The target is an NPCBM/NEW2 domain-containing protein from Sphingobacterium, possibly just one domain of the full protein.

Target sequence: MKIYRKELYAHAPSLYKFKLAKKWRKLKIRAALCDGAQKPEGIQFIIHGNGKILSSYNVKPNEQHLFDIDVTDIDDLELFTQDQTGNNYNAWSIWCTPCLIK

Its binding site lies along an exposed strand and the neighboring loops. The binder is a 94-residue minibinder that lays its first strand against that target strand.

Starting binder: DYRNWTFKDLLNKVGEGEGQFLMGVMTEDYSYEVYLFKKSLRVEAILKSGKKVVFELKTSELLKLDMILSEVRNKTIEKVEKIIEKIIKEEENQ

Structure prediction before any mutation:
């Protein structure tokens, strides 16, 4: 199990890229909006592996989403956030406790 | 949809003297974050040793206004990692 950082602050649009080198089987990570985020439509959280979408979820204020996904054979893991309107004002997104498991 | 954002669009969101977070990259050997300023990219890296390294790149030497966001990120990653890996190799020779 490896945790890079407890929290990845990720005002949309954002990218965090993890080079996994195919060493891991599972990613567990929570997606949430920061306190004070004012995006009632939610912010899209999207996870790519090797350039392909593995999972996505639209997270709304006062909501959390747990991603629990298979990352076997993934070299490049990418964590994207994006707003839905093209206006990223108050698009405060956060990735919580990224955890990689063998 | 941010997939169609260009470098020009990103620059329009950058205030005078303010950095806008562009991306973070985590590898087994180092990690770094990139912040966009009007004329530069600021890179803040943490090496495996725990040493912190900060450097800047001129955007005019690396990026074009019509690049889309994914191209901006990929070009930046390519350049930044070449520099960080050179720094690491130079430290291993000390």
């Amino acid at each position: 199990m490896k945790i890079y950082r407890k929290e990845l602050y990720a005002h949309a649009p954002s990218l965090y890229k993890f080079k996994l080198a195919k060493k891991w089987r599972k990613l567990k990570i929570r997606a949430a909006l920061c306190d004070g985020a004012q995006k009632p439509e939610g912010i899209q959280f999207i996870i790519h592996g090797n350039g392909k979408i593995l999972s996505s979820y639209n997270v709304k204020p006062n909501e959390q989403h747990l991603f629990d996904i298979d990352v076997t054979d993934i070299d490049d893991l990418e964590l994207f956030t994006q707003d839905q309107t093209g206006n990223n004002y108050n698009a405060w997104s956060i990735w919580c406790t990224p955890c990689l498991i063998k | 949809d941010y997939r169609n954002w260009t470098f020009k669009d990103l620059l329009n969101k950058v205030g005078e003297g303010e950095g806008q977070f562009l991306m973070g990259v985590m590898t087994e050997d180092y990690s770094y974050e990139v912040y966009l300023f009007k004329k530069s990219l600021r890179v803040e890296a943490i090496l495996k040793s725990g040493k912190k390294v900060v450097f800047e790149l001129k955007t005019s030497e690396l990026l074009k206004l019509d690049m889309i966001l994914s191209e901006v990120r990929n070009k930046t990653i390519e350049k930044v990692e070449k520099i960080i890996e050179k720094i690491i190799k130079e430290e291993e020779n000390q």

All structures and binding outcomes here come from computation, and none from experiment. Every change is made in the binder, and the starting design is the current lead until another surpasses it.

## Design 1: positions 13, 25 and 73

What happens with K13I, V25F and R73Y together? In the binder, K13 grazes target N88, V25 rests on target K17, and R73 lies against target L15.

Computed binding goes down sharply, and the binder has no reliable placement. All three side chains become more hydrophobic, but we cannot tell which is responsible.

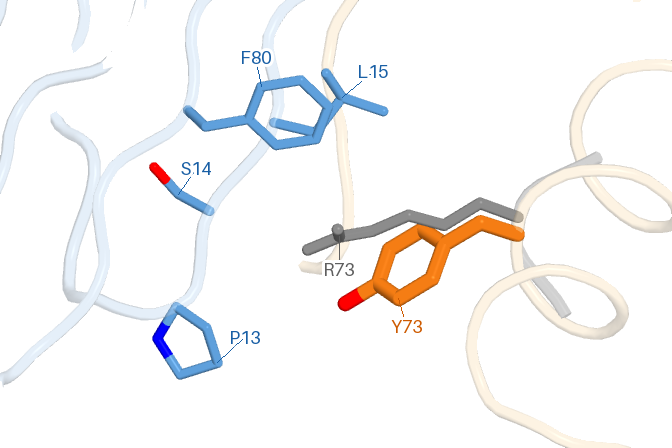
R73Y is overlaid on the earlier pose near target P13, S14, L15 and F80, with the old side chain gray, the new one orange and target residues blue. Each close-up shows one of several predicted models, with close polar atoms joined by dashes; the text goes by what most predictions agree on, which may be fewer bonds.

## Design 2: a glycine and a glutamate

How does the binder respond to G24Q and E28D? G24 makes backbone hydrogen bonds with target L15 and K17, while E28 forms a salt bridge with target K23.

The pair is predicted to be strongly deleterious, leaving the pose uncertain. Glutamine may crowd the paired strands, or the shorter aspartate may fall short of the lysine.

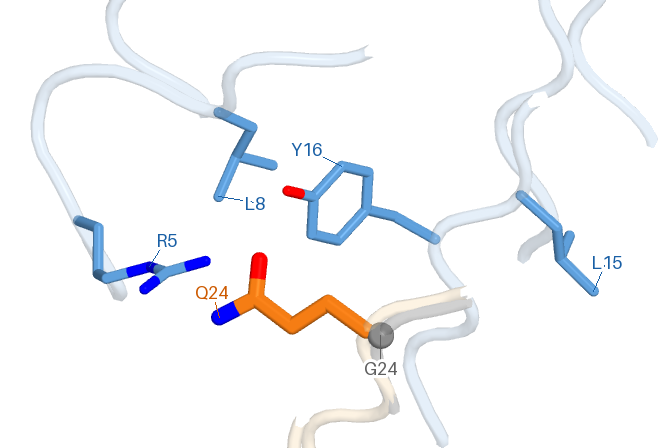
G24Q is overlaid on the earlier pose near target R5, L8, L15 and Y16.

## Design 3: the N-terminus and first strand

What about D1S, Y2F and G24L? D1 brushes target Q82, Y2 sits against target P13, F80 and Q82, and G24 pairs with the target strand.

The modelled interface deteriorates badly, and no dependable pose emerges. Once again a side chain appears where glycine had none, which makes position 24 a suspect, though not the only one.

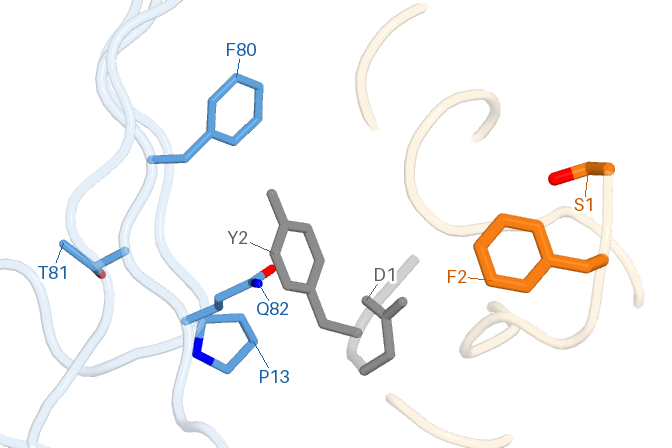
Y2F and D1S are overlaid on the earlier pose near target P13, F80, T81 and Q82.

## Design 4: moving charges

Suppose we make D1E, M26E and E81Q: what follows? D1 only skims target Q82, and E81 forms a salt bridge with target K19. M26 nestles against target Y4, Y16 and F18, its backbone bonded to target K17 and K19.

Computed binding drops steeply, with no trustworthy pose. A plausible cause is the cost of burying a carboxylate among aromatic rings.

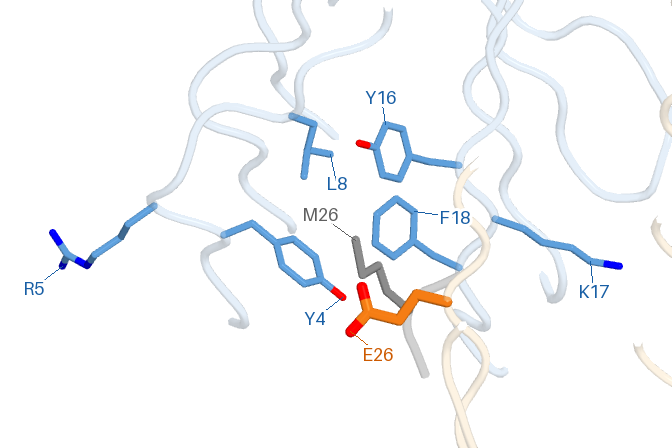
M26E is shown with target Y4, R5, L8, Y16, K17 and F18.

## Design 5: the methionines

What do M23L, M26F and E81Q do? M23 touches target L15, M26 occupies the aromatic patch of target Y4, Y16 and F18, and E81 pairs with target K19.

The combination is predicted to be beneficial and becomes the current lead, carrying all three changes forward. L23 still touches target L15. F26 keeps the backbone bonds and aromatic neighbors and also reaches target L8, while Q81 loses the salt bridge and binder V25 leaves target K17. A flat ring probably fills the patch better than methionine, although no change is tested alone.

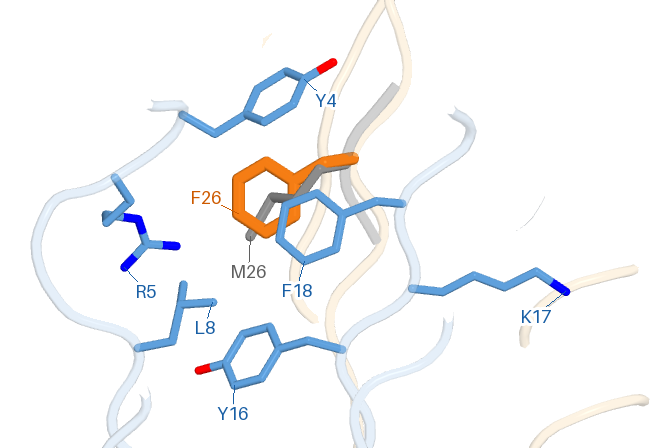
M26F is shown with target Y4, R5, L8, Y16, K17 and F18.

## Design 6: positions 26 and 35

Where do F26I and Y35F take us? F26 contacts target Y4, L8, Y16 and F18, whereas Y35 has no lasting contact with the target.

The modelled interface deteriorates greatly. I26 retains the backbone bonds and target Y4 and F18, but loses target L8 and Y16; F35 stays out of contact. Binder Y2 picks up target A12, and binder E33 hydrogen-bonds to target Y16. The short, branched isoleucine probably underfills the patch.

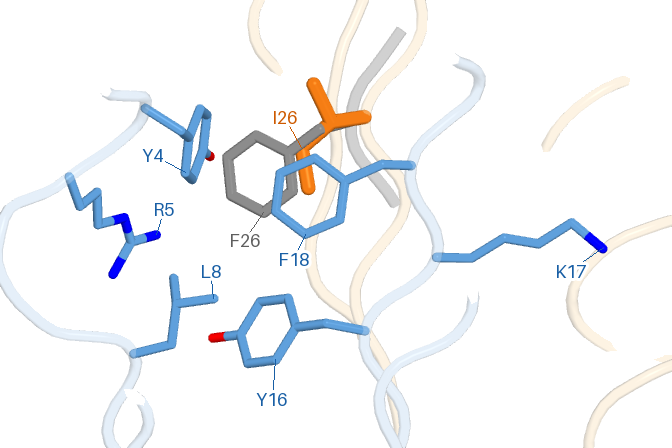
F26I is shown with target Y4, R5, L8, Y16, K17 and F18.

## Design 7: a tryptophan and an arginine

How do W5L and R73Q fare? W5 lies on target P13 and N88, and R73 on target L15.

Computed binding goes down. L5 merely grazes target P13, while Q73 keeps target L15. Binder V25 and L69 gain contacts with target K17 and F80, respectively. Losing a broad ring against proline is the likelier cost.

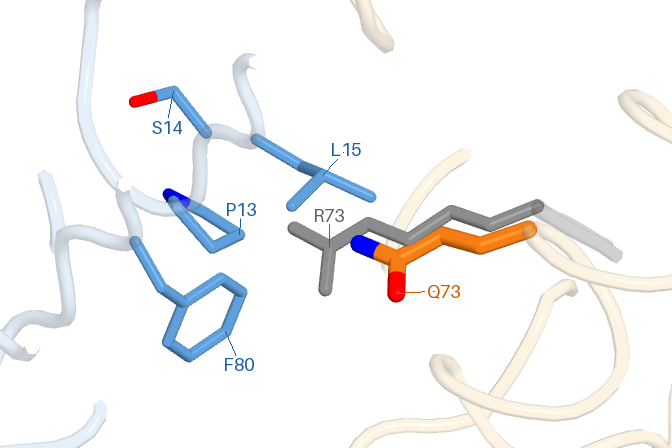
R73Q is shown with target P13, S14, L15 and F80.

## Design 8: positions 2, 22 and 23

What comes of Y2F, L22K and L23F? In the current lead, Y2 touches target P13, Q82, D83 and G86 and hydrogen-bonds to the backbone of target N88. L22 brushes target L15, and L23 rests on it.

The set is predicted to be highly deleterious, and the binder's position is unresolved. The missing hydroxyl, added charge and extra bulk could each contribute.

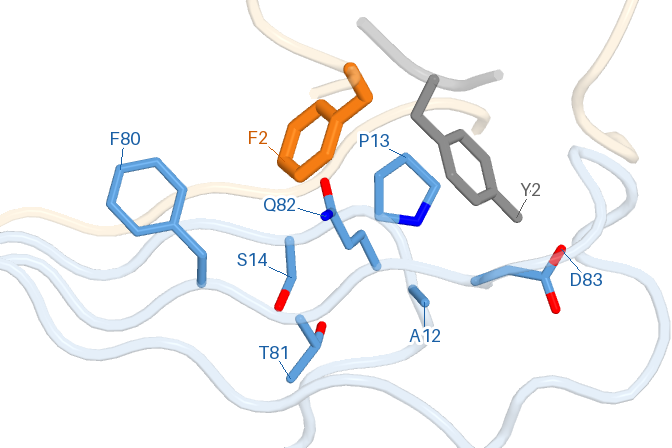
Y2F is shown with target A12, P13, S14, F80, Q82 and D83.

## Design 9: positions 1, 2 and 24

What would you expect from D1S, Y2H and G24V? D1 skims target G86, Y2 sits among the loops bearing target P13 and N88, and G24 bonds to target L15 and K17.

The modelled interface deteriorates. S1 and H2 only brush the loop around target Q84, though binder W5 and K13 gain hydrogen bonds to target D83 and N88, respectively. V24 preserves the strand pairing and touches target Y16, while binder F26 loses target L8 and Y16. A side chain at 24 can therefore fit, but may displace the phenylalanine.

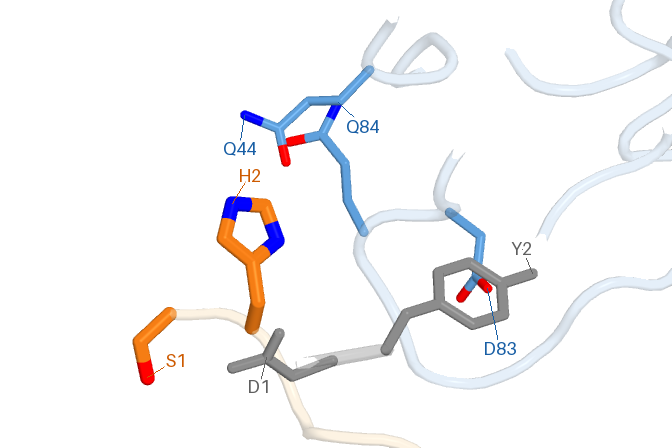
Y2H and D1S are shown near target Q44, D83 and Q84, with the old binder overlaid on the new pose.

## Design 10: basic side chains

What is the effect of Y2R, L22K and E28K? Y2 bonds to the backbone of target N88, L22 grazes target L15, and E28 pairs with target K23.

Computed binding falls a long way, and no credible pose remains. K28 would face another lysine, and added positive charge probably suits this lysine-rich site poorly.

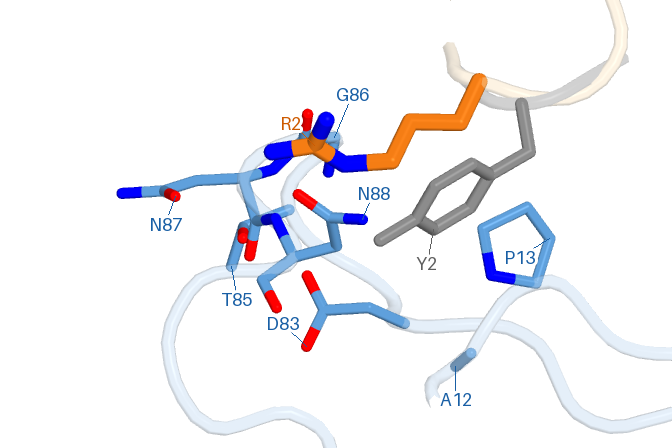
Y2R is overlaid on the earlier pose near target A12, P13, D83, G86 and N88.

## Design 11: exchanging sizes

What if we make Y2S and E33W? Y2 spans the target loops from P13 to N88, and E33 forms a salt bridge with target R5.

The pair is predicted to be roughly neutral, so the current lead stays. S2 touches target P13 and hydrogen-bonds to target D83, W33 lies against target R5, and binder R3 gains target Q82. These contacts may compensate for those lost, so neither original residue appears indispensable.

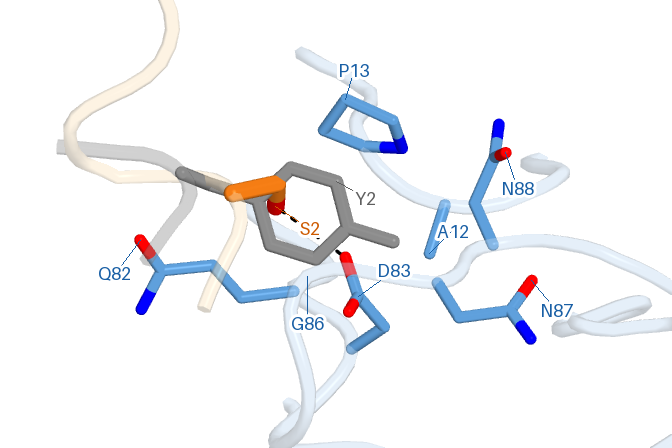
Y2S is shown with target A12, P13, Q82, D83, G86 and N88.

## Design 12: positions 1, 26 and 69

How do D1P, F26Y and L69K play out? D1 brushes target G86, F26 fills the aromatic patch, and L69 rests on target P13.

The modelled interface deteriorates severely, and the binder shifts. Y26 keeps only target Y16 and the backbone bond to target K17. P1 and K69 make no stable contact, and binder W5 leaves target P13. Both the hydroxyl and the lysine may be poorly suited to these nonpolar surfaces.

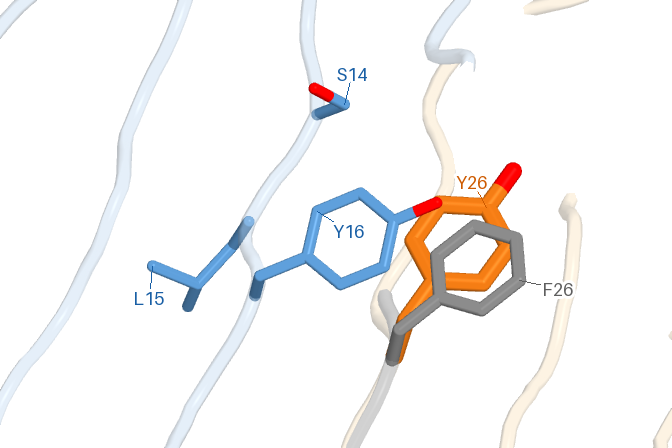
F26Y is shown near target S14, L15 and Y16, with the old binder overlaid on the new pose.

## Design 13: positions 5, 13 and 33

What do you predict for W5R, K13T and E33R? W5 covers target P13 and N88, K13 skims target N88, and E33 pairs with target R5.

Computed binding plunges, and the pose cannot be placed with confidence. R33 may repel the target arginine, while the loss of tryptophan could uncover the proline.

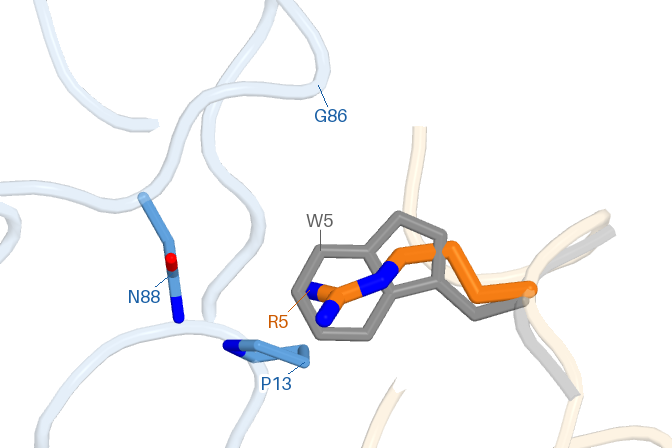
W5R is overlaid on the earlier pose near target P13, G86 and N88.

## Design 14: flanking the strand pairing

What follows from F21A and E28Y? F21 lies against target S14 and Y16, and E28 forms its salt bridge with target K23.

These changes are predicted to be strongly deleterious. A21 just grazes target P13, and Y28 hardly reaches target K23. Binder V25 and I77 gain target K17, and binder E33 gains target Y16, but these apparently cannot replace the ring and charge pair.

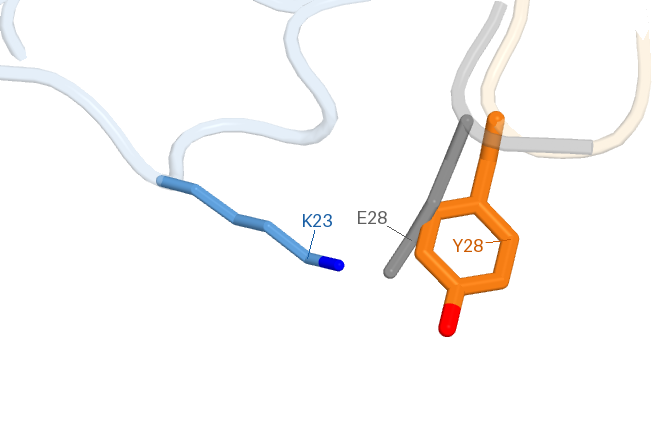
E28Y is shown with target K23.

## Design 15: hydroxyl groups

How does the strand take G24T and F26Y? Both old residues make backbone bonds to the target strand, and F26 also fills the aromatic patch.

The modelled interface deteriorates dramatically, with no convincing pose. Threonine may crowd target Y16, and the tyrosine hydroxyl may lack room or a partner; their effects cannot be separated.

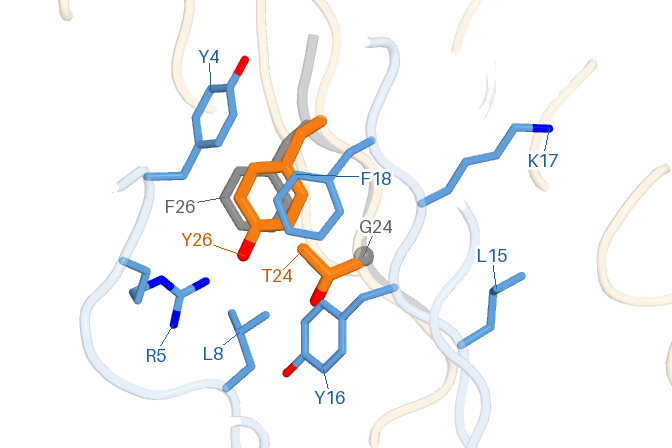
F26Y and G24T are overlaid on the earlier pose near target Y4, L8, L15, Y16 and F18.

## Design 16: leucine and aromatic rings

What happens with Y2L and L23F? Y2 packs among the target loops and bonds to target N88, while L23 touches target L15.

Computed binding goes far down. L2 only brushes target Q82, and F23 still meets target L15. Unlike tyrosine or serine, leucine has no side-chain hydrogen bond to offer, which may matter, though the bulkier F23 could share the cost.

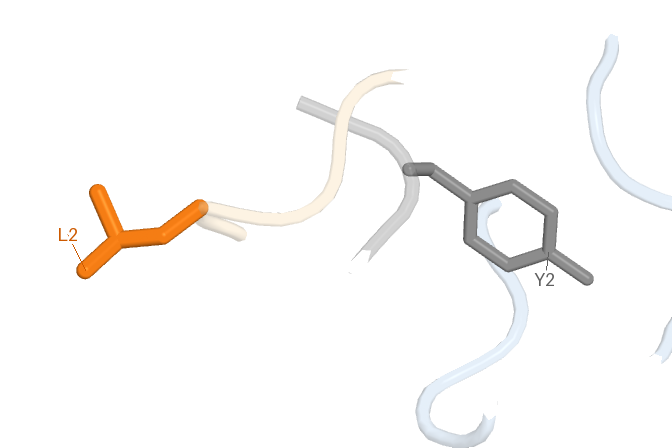
Y2L is shown with the old binder overlaid on the new pose and no target residue close enough to draw.

## Design 17: the second helix

What about R73Y with Q81D? R73 rests against target L15, and Q81 has no persistent contact with the target.

The modelled interface improves, and this becomes the current lead with both changes retained. Y73 touches target L15 and F80, binder L69 also gains target F80, and D81 remains out of contact. The ring probably bridges these hydrophobic residues, though aspartate may help indirectly. Design 1 also carried R73Y, so its collapse likely arose from the accompanying changes or the different background.

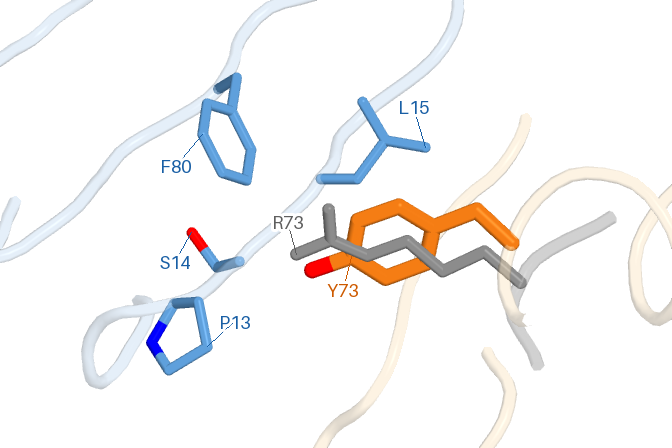
R73Y is shown with target P13, S14, L15 and F80.

## Design 18: positions 3 and 73

How do R3L and Y73M compare with the current lead? R3 skims target Q82, and Y73 spans target L15 and F80.

The pair is predicted to be very deleterious. L3 meets target Q84, while M73 touches target S14 and L15 but loses F80. This supports a role for the ring, although position 3 changes too.

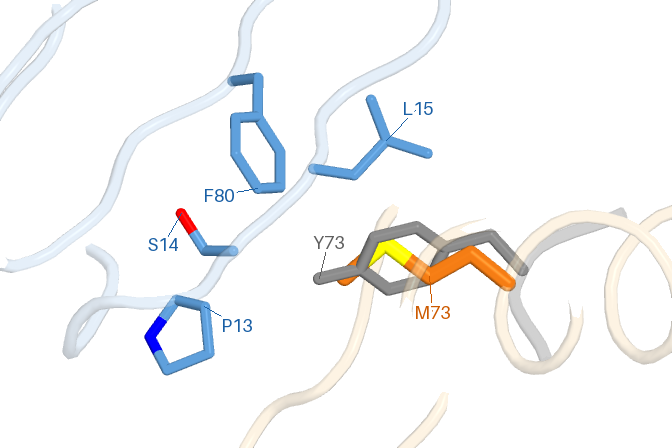
Y73M is shown with target P13, S14, L15 and F80.

## Design 19: positions 26 and 77

What results from F26I and I77L? F26 now contacts target Y4, R5, L8, Y16 and F18, and I77 lightly touches target L15 and K17.

Computed binding goes down heavily, and the binder adopts a different pose. I26 lies on target C99 and I101, with backbone bonds to target L100 and K102, while L77 meets target W24. As in design 6, isoleucine seems a poor fit for the original patch.

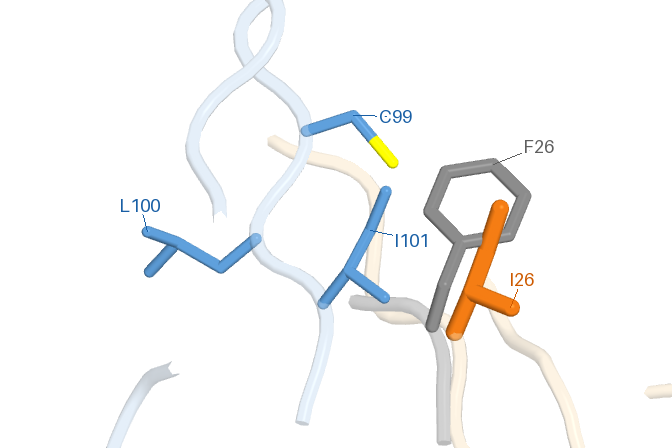
F26I is shown near target C99, L100 and I101, with the old binder overlaid on the new pose.

## What this target wants

Design 17 is the best overall, carrying M23L, M26F, R73Y and E81D relative to the start. Its predicted binding is far better than the starting design's, and its interface is modelled with confidence.

Final binder: DYRNWTFKDLLNKVGEGEGQFLLGVFTEDYSYEVYLFKKSLRVEAILKSGKKVVFELKTSELLKLDMILSEVYNKTIEKVDKIIEKIIKEEENQ

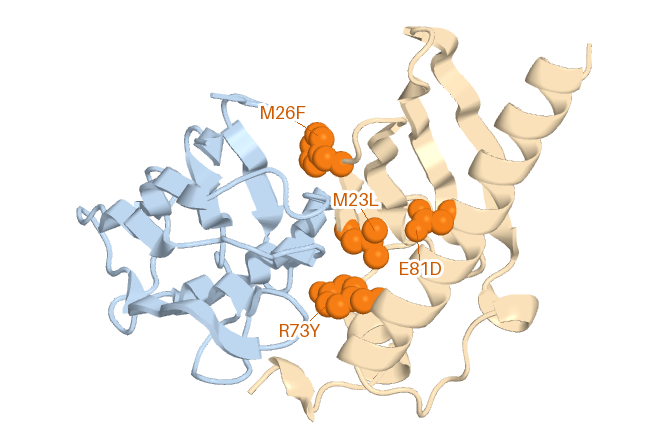
The final complex shows the target in pale blue and the binder in pale orange, with side chains that differ from the start as orange spheres.

The predictions favor a binder strand paired with target L15, K17 and K19 through the backbone of G24 and F26. Glycine leaves room at 24, and phenylalanine at 26 fills the patch around target Y4, L8, Y16 and F18. Around this core, they favor hydrophobic packing: binder F21 on target A10, S14 and Y16, W5 on target P13, L23 on target L15, L69 on target P13 and F80, and Y73 across target L15 and F80.

At the edges, the models favor a hydrogen-bonding side chain at binder position 2 and glutamates at 28 and 33, facing target K23 and R5. Serine at 2 with tryptophan at 33 does about as well, and the salt bridge from position 81 appears dispensable.

Since changes always come in groups, the warnings are inferences. The predictions argue against side chains at 24; glutamate, isoleucine or tyrosine at 26; phenylalanine at 23; losing the rings at 5, 21 or 73; and positive charges facing the target's basic residues.